User: How can a binder grip a surface where valines, cysteines and a glycine lie among polar and charged side chains? The target is a DUF2283 domain-containing protein from Bradyrhizobium, possibly just one domain of it.

Target sequence: MQSMNDATQVEYDAETRTAIVTFAEDDVDMINVIACCVHGSGGRVEIIRIFARQRLAAEYRRNDDGFDLVARQTLQ

Starting minibinder: SEEELIEIARRVIEEGIEFLNYLLGPEAEKEEPEFIIEFDGDKDTLEVEGKGKLAKEMKIYLKVALAEALYEYKKAQ

Predicted structure:
Amino acid sequence: MQSMNDATQVEYDAETRTAIVTFAEDDVDMINVIACCVHGSGGRVEIIRIFARQRLAAEYRRNDDGFDLVARQTLQ
Amino acid sequence: SEEELIEIARRVIEEGIEFLNYLLGPEAEKEEPEFIIEFDGDKDTLEVEGKGKLAKEMKIYLKVALAEALYEYKKAQ
């Protein structure tokens, strides 16, 4: 999959501190997604919800130490 | 004002380029991405459209950072 001008969708609500990132492909680097959301929000993001191929791939929620994976669907 | 929002967007983009160079390191392309920033006065939002090699990571960073910056700007109004 090409990554330039791609179909990646990003929604962020600064009031609820929730980021929703949607990818068209399965090859998702969760660590990079988290890093971009954290640094882009100045450390304020609380929930990072990641979809791949229209399926929930992972949901991370902030705690005192970082982010816990709270939901995941194994992609086939 | 629109001028203030554009300057906010420029600052966010400069910081994003620095961050992504750090995150991606030598794997980052040496070309700077080309992008267009538009202020949507009806929605009070800044929209970013990338041209060329705008990476997925840059899109994620910018959408989050611009939303945070606009949220803080609106609170200060």

Expert: It has to cover the nonpolar patch while accommodating the polar groups around it. All structures and binding effects here are computed predictions, not measurements. The binder's third helix sets Ile60 against target Val10, Val21 and Cys36, and Val64 against target Tyr12, Cys37, Gly40 and Ser41. Its first helix contributes Phe19 and Leu23. Each variant is built on the template, the best design so far.

User: What's the likely effect of glutamine in place of the binder's Glu68?

Expert: Likely no real change. Both side chains reach from the third helix to hydrogen-bond with target Tyr12 and touch Ser41 and Arg44. The pose shifts, but the charge appears dispensable. The template keeps glutamate.

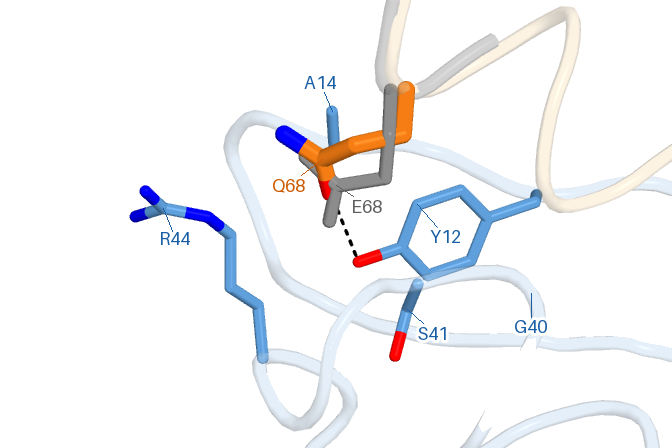
Glutamine (orange) in place of Glu68 (gray), with target residues in blue, including Tyr12, Ser41 and Arg44. The close-ups each come from a single predicted structure, whose polar contacts are dashed; some don't hold up in repeat predictions, and the text doesn't count them.

User: Would you expect tyrosine in place of Ile60 to destabilise the complex?

Expert: Yes, it is likely destabilised severely. Isoleucine fits against target Val10, Val21 and Cys36, whereas the variant has no reliable pose. A large ring with a hydroxyl probably cannot fit this nonpolar spot.

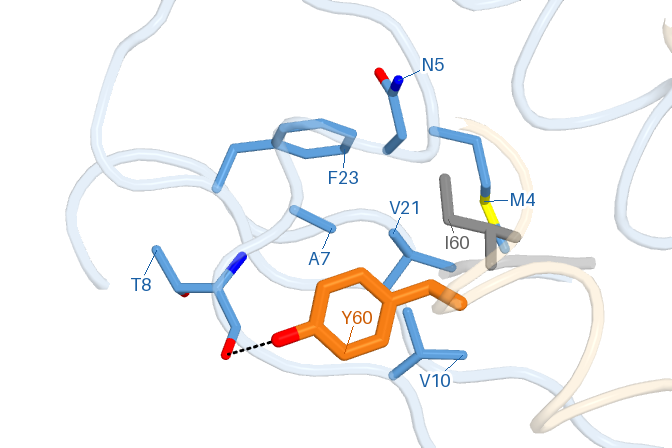
Tyrosine in place of Ile60, with target residues including Val10, Val21 and Phe23.

User: Would the binder bind better or worse with phenylalanine in place of Leu23?

Expert: Neither, it should be similar. This first-helix position trades contact with target Asn32 for contact with Ala35, apparently an even exchange. Leucine stays.

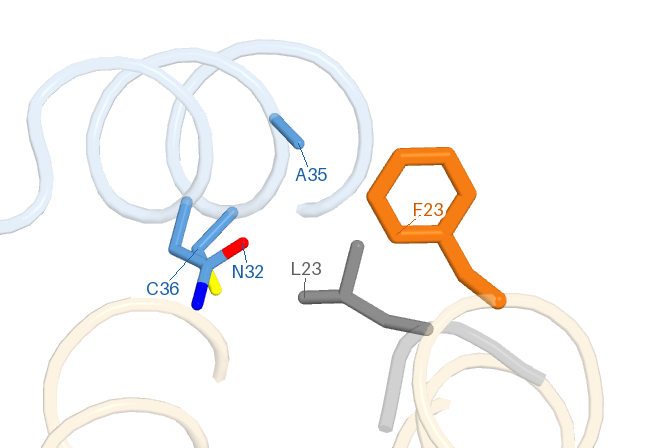
Phenylalanine in place of Leu23, with target Asn32, Ala35 and Cys36.

User: What's the likely effect of tyrosine in place of Ala67?

Expert: Probably little difference. Either residue rests against target Tyr12 from the third helix. Binder Lys63 gains a hydrogen bond to the backbone of target Val10, without evident benefit, so alanine stays.

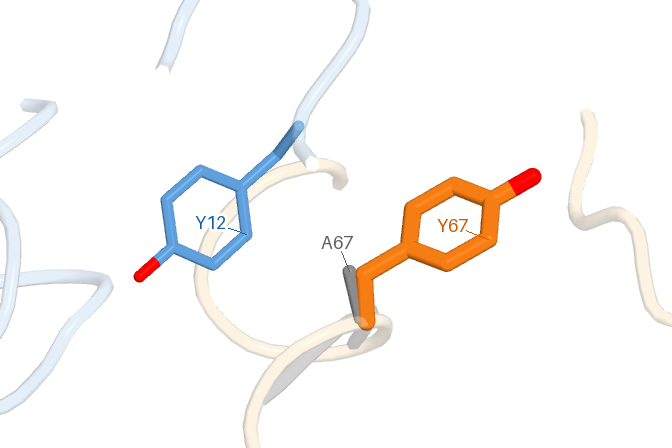
Tyrosine in place of Ala67, with target Tyr12.

User: Would arginine in place of Lys51 destabilise the complex?

Expert: No, stability likely stays the same. The change preserves the charge in a binder loop where neither residue makes lasting contact with the target. The template is unchanged.

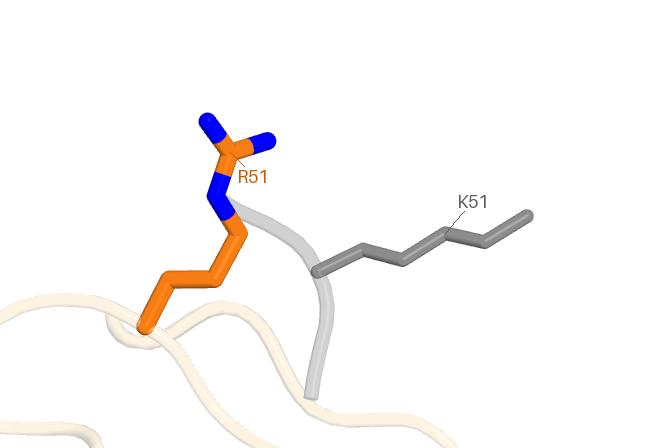
Arginine in place of Lys51, with the old binder overlaid on the new pose and no target residue near enough to draw.

User: Is binding better or worse with threonine in place of Ala55?

Expert: Neither, by prediction. Although this position is on the third helix, neither side chain consistently meets the target, so the added hydroxyl has no evident partner there. Alanine stays.

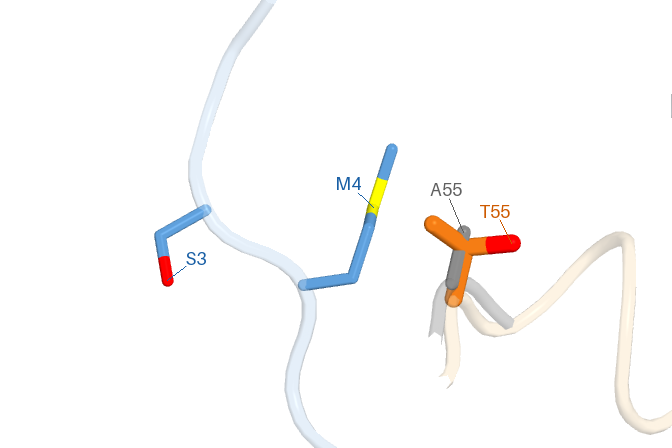
Threonine in place of Ala55, with target Ser3 and Met4.

User: What's the likely effect of phenylalanine in place of Lys53 together with tyrosine in place of Glu68?

Expert: Likely no real change, and neither is kept. Position 53, early in the third helix, stays clear of the target either way. Tyr68 gives up the hydrogen bond to target Tyr12 and forms one with Arg44, which may compensate, though the two changes cannot be judged separately.

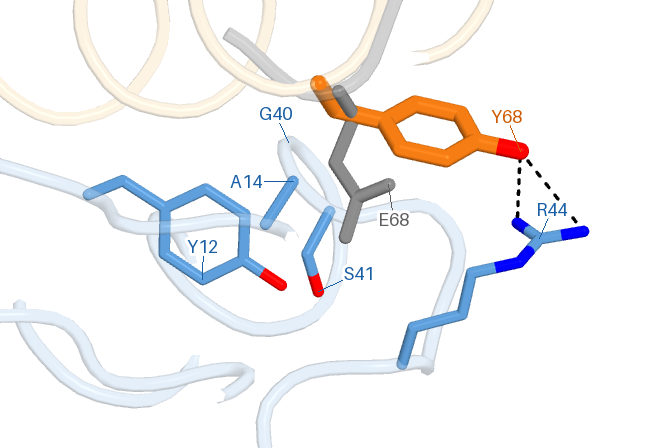
Tyrosine in place of Glu68, with target residues including Tyr12, Ser41 and Arg44.

User: Would you expect proline in place of Ala65 to destabilise the complex?

Expert: Yes, a large loss is predicted. Alanine lies against target Gly40, and with proline no dependable pose emerges. Proline lacks the backbone NH needed for helical hydrogen bonding, so it may distort the binder's main contact helix.

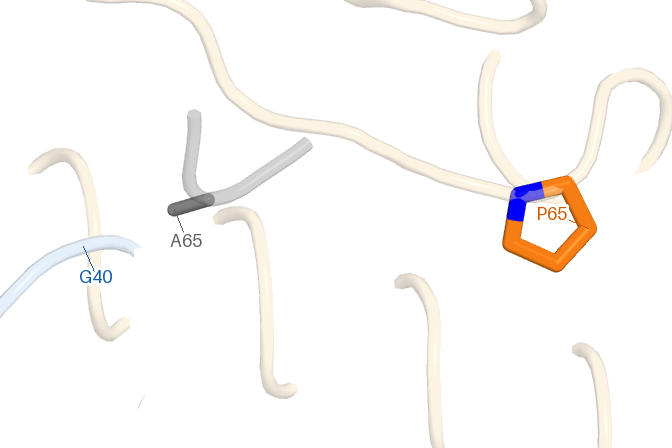
Proline in place of Ala65, overlaid on the earlier design's pose beside target Gly40.

User: Would the binder bind better or worse with tyrosine in place of Glu57?

Expert: Better, by prediction, and this becomes the template. Glutamate touches only target Cys36 from the third helix, while tyrosine also reaches Asn32. An uncharged ring plausibly covers this part of the target helix better than a carboxylate. Binder Gly50 and Lys59 also gain hydrogen bonds to the backbone of target Asp6.

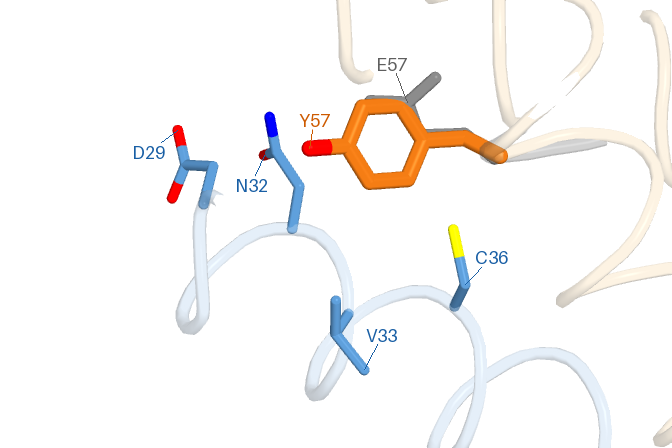
Tyrosine in place of Glu57, with target Asp29, Asn32, Val33 and Cys36.

User: What's the likely effect of methionine in place of Tyr57, plus glutamine in place of Glu68?

Expert: Likely a gain in binding, and both enter the template. Flexible Met57 keeps target Asn32 and Cys36 and adds Val33. Gln68 retains the hydrogen bond to target Tyr12 but loses the salt bridge that glutamate makes with Arg44 in the preceding template. Binder Lys53 gains a salt bridge to target Asp29, while binder Gly50 loses its backbone bond. Glutamine's earlier neutrality hints at methionine as the cause, but this variant does not isolate it.

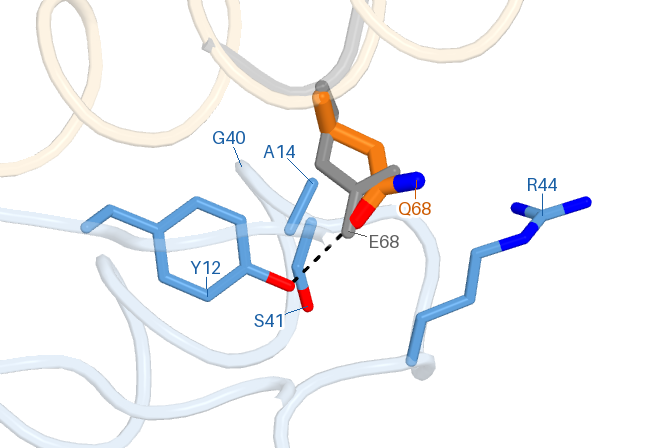
Glutamine in place of Glu68, with target residues including Tyr12, Ser41 and Arg44.

User: Would glutamine in place of Phe19 destabilise the complex?

Expert: Yes, the complex is likely destabilised. The first-helix ring covers target Ala35, Cys36 and His39, whereas glutamine only grazes His39. Binder Leu23 also loses touch with target Asn32 and Ala35, suggesting that this edge of the interface loosens. Phenylalanine stays.

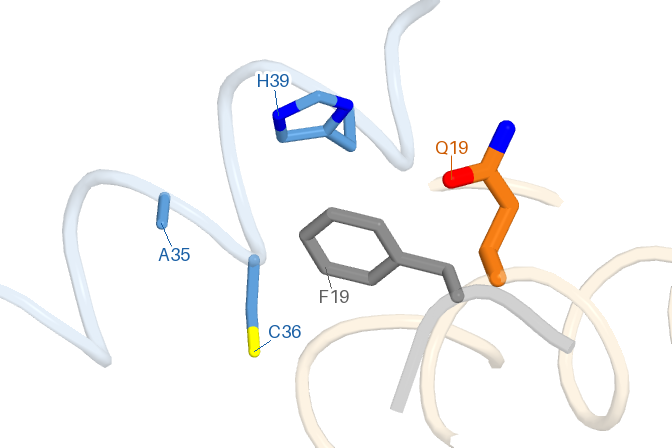
Glutamine in place of Phe19, with target Ala35, Cys36 and His39.

User: Is binding better or worse with leucine in place of Asp44?

Expert: Better, as modelled, so leucine joins the template. Neither residue, on the binder's second strand, holds a contact with the target, so local contacts don't explain the gain. Elsewhere, binder Lys53 and Met57 now meet target Met4, and binder Lys56 hydrogen-bonds to its backbone, while the first helix loses some contact. The effect may be indirect.

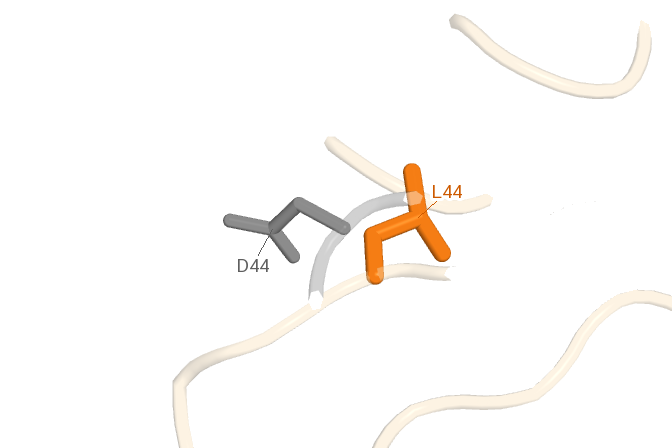
Leucine in place of Asp44, with no target residue near enough to draw.

User: What's the likely effect of leucine in place of Ala65?

Expert: Likely a large loss in binding. Leucine still meets target Gly40, but binder Lys53 and Lys56 lose interactions with target Met4, and binder Leu23 returns to the target helix. Glycine lets a neighbouring helix approach closely, so a bulkier partner probably forces the binder to sit differently.

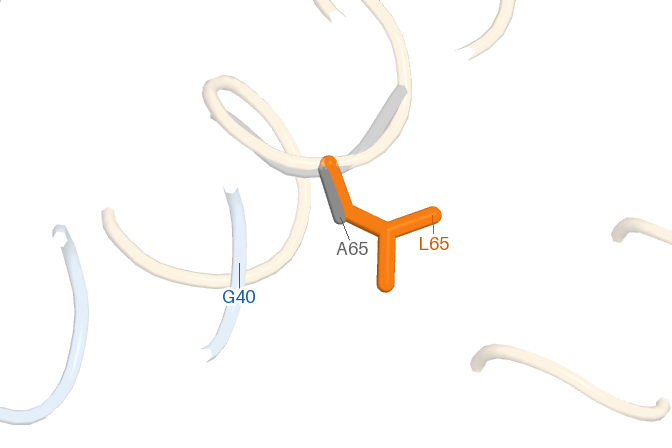
Leucine in place of Ala65, with target Gly40.

User: Would you expect arginine in place of Tyr61 to destabilise the complex?

Expert: Yes, that is the prediction. Arginine keeps this third-helix position's contacts with target Cys36, His39 and Gly40, and even hydrogen-bonds to His39. However, interactions with target Met4 and Asp6 are lost elsewhere. A flat, neutral ring may suit this surface better than a flexible, charged chain, and tyrosine stays.

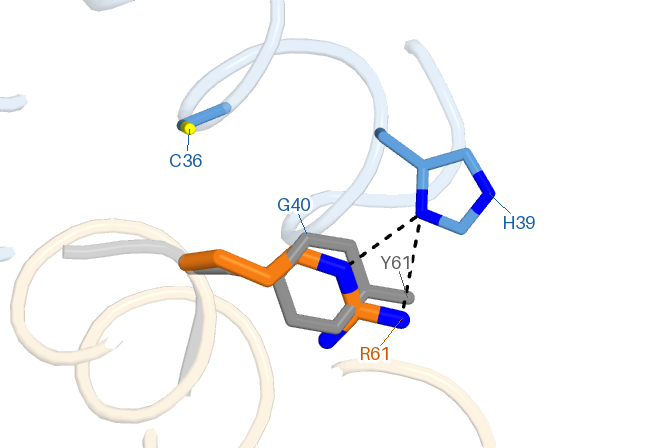
Arginine in place of Tyr61, with target Cys36, His39 and Gly40.

User: Would the binder bind better or worse with phenylalanine in place of Met57?

Expert: Neither, it should be similar. The ring keeps target Met4, Asn32 and Cys36 and adds Asp29 and Val33. Meanwhile, binder Lys53 loses its salt bridge and binder Ile60 leaves target Cys36, perhaps cancelling the benefit. Methionine stays.

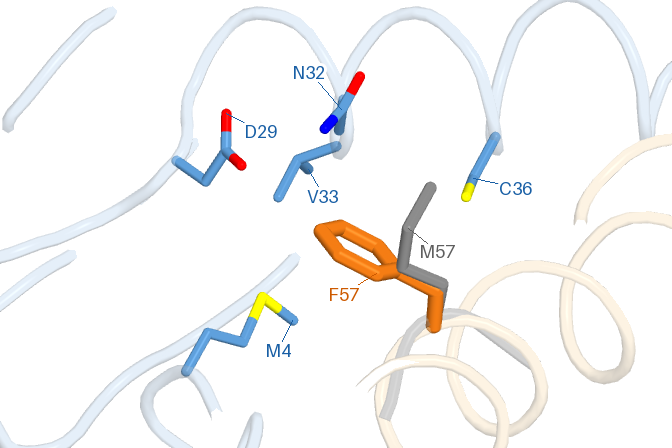
Phenylalanine in place of Met57, with target Met4, Asp29, Asn32, Val33 and Cys36.

User: What's the likely effect of threonine in place of Phe19?

Expert: Likely no real change, so the template stands. Threonine keeps target His39 and gives up Ala35. A ring therefore seems unnecessary here. Threonine may sit against His39 better than glutamine does, although those variants come from different templates.

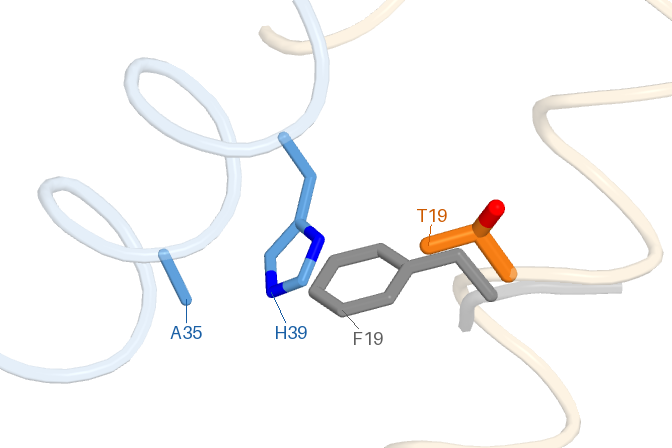
Threonine in place of Phe19, with target Ala35 and His39.

User: Would tryptophan in place of Ala67 destabilise the complex?

Expert: Yes, likely by a wide margin. Alanine rests on target Tyr12, but tryptophan only brushes Tyr12 and Ala14, and interactions with target Met4 and Asp6 are lost. Since tyrosine is tolerated on the starting template, the trouble may be tryptophan's larger double ring or the way the current template sits.

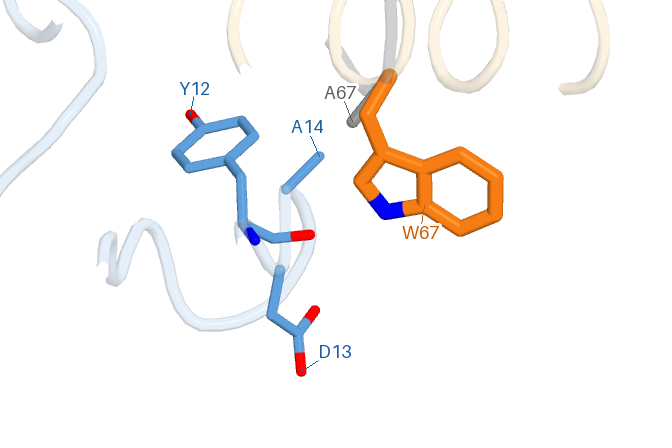
Tryptophan in place of Ala67, with target Tyr12, Asp13 and Ala14.

User: Is binding better or worse with tryptophan in place of Gln68?

Expert: Worse, by prediction. Tryptophan touches target Tyr12, Ala14 and Arg44 but loses Ser41 and the hydrogen bond to Tyr12. Glutamate, glutamine and tyrosine each form a hydrogen bond from this position, so lacking one may be the cost. Glutamine stays.

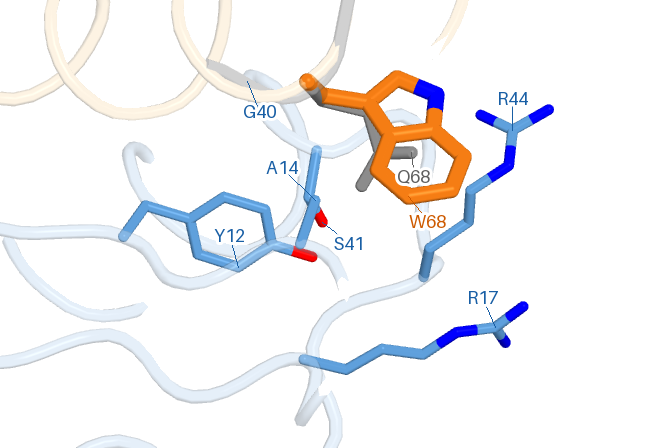
Tryptophan in place of Gln68, with target residues including Tyr12, Ala14, Ser41 and Arg44.

User: What's the likely effect of tryptophan in place of Leu23?

Expert: Likely a gain in binding, and it is kept. In this template leucine only skims target Asn32 and Ala35. Tryptophan lies against Ala35 and hydrogen-bonds to Asn32. Its ring offers both nonpolar surface and an NH donor, which may explain why it helps where phenylalanine, on the starting template, makes no difference.

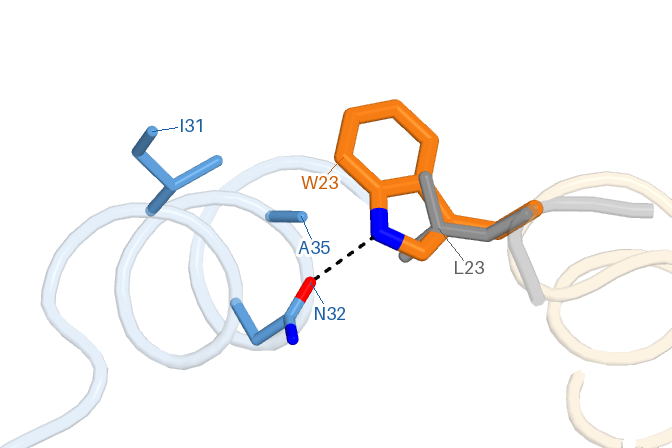
Tryptophan in place of Leu23, with target Ile31, Asn32 and Ala35.

User: Which design comes out best overall?

Expert: That variant, which differs from the start by carrying Trp23, Leu44, Met57 and Gln68. It is predicted to bind far better than the starting design, with a confidently modelled interface.

Final sequence: SEEELIEIARRVIEEGIEFLNYWLGPEAEKEEPEFIIEFDGDKLTLEVEGKGKLAKMMKIYLKVALAQALYEYKKAQ

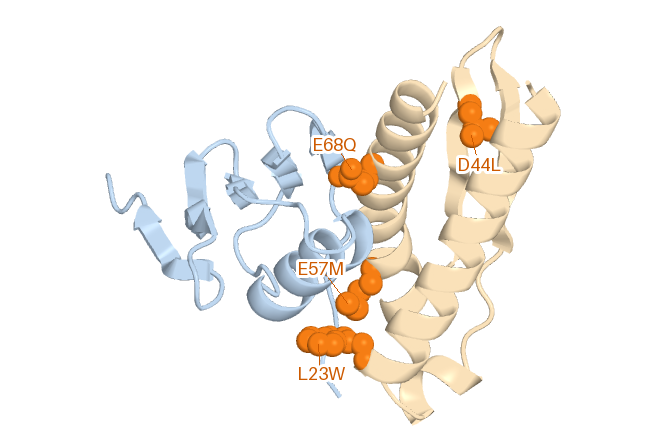
The whole final complex, with the target pale blue, the binder pale orange and side chains that differ from the start as orange spheres.

User: What does this target want from a binder?

Expert: The predictions favor a closely fitting helix with a nonpolar centre. Binder Ile60 meets target Val10 and Val21, binder Tyr61 covers target Cys36 and His39, and the binder's small Ala65 faces target Gly40. Binder Val64 is also central, though no variant tests it. At binder position 57, an uncharged side chain such as methionine or an aromatic residue suits target Asn32 and Cys36.

Around that centre, they favor side chains that combine contact with hydrogen bonding: binder Trp23 with target Asn32, and glutamine or glutamate at binder position 68 with target Tyr12. In the final model, binder Lys53, Lys59 and Glu72 form salt bridges with target Asp29, Asp6 and Arg44, respectively. Binder Leu44 is favored too, for no clear reason.

In the binder, the predictions argue against tyrosine at 60, proline or leucine at 65 and tryptophan at 67 most strongly, and also against glutamine at 19, arginine at 61 and tryptophan at 68. Added bulk appears useful only where the target leaves room and offers matching chemistry.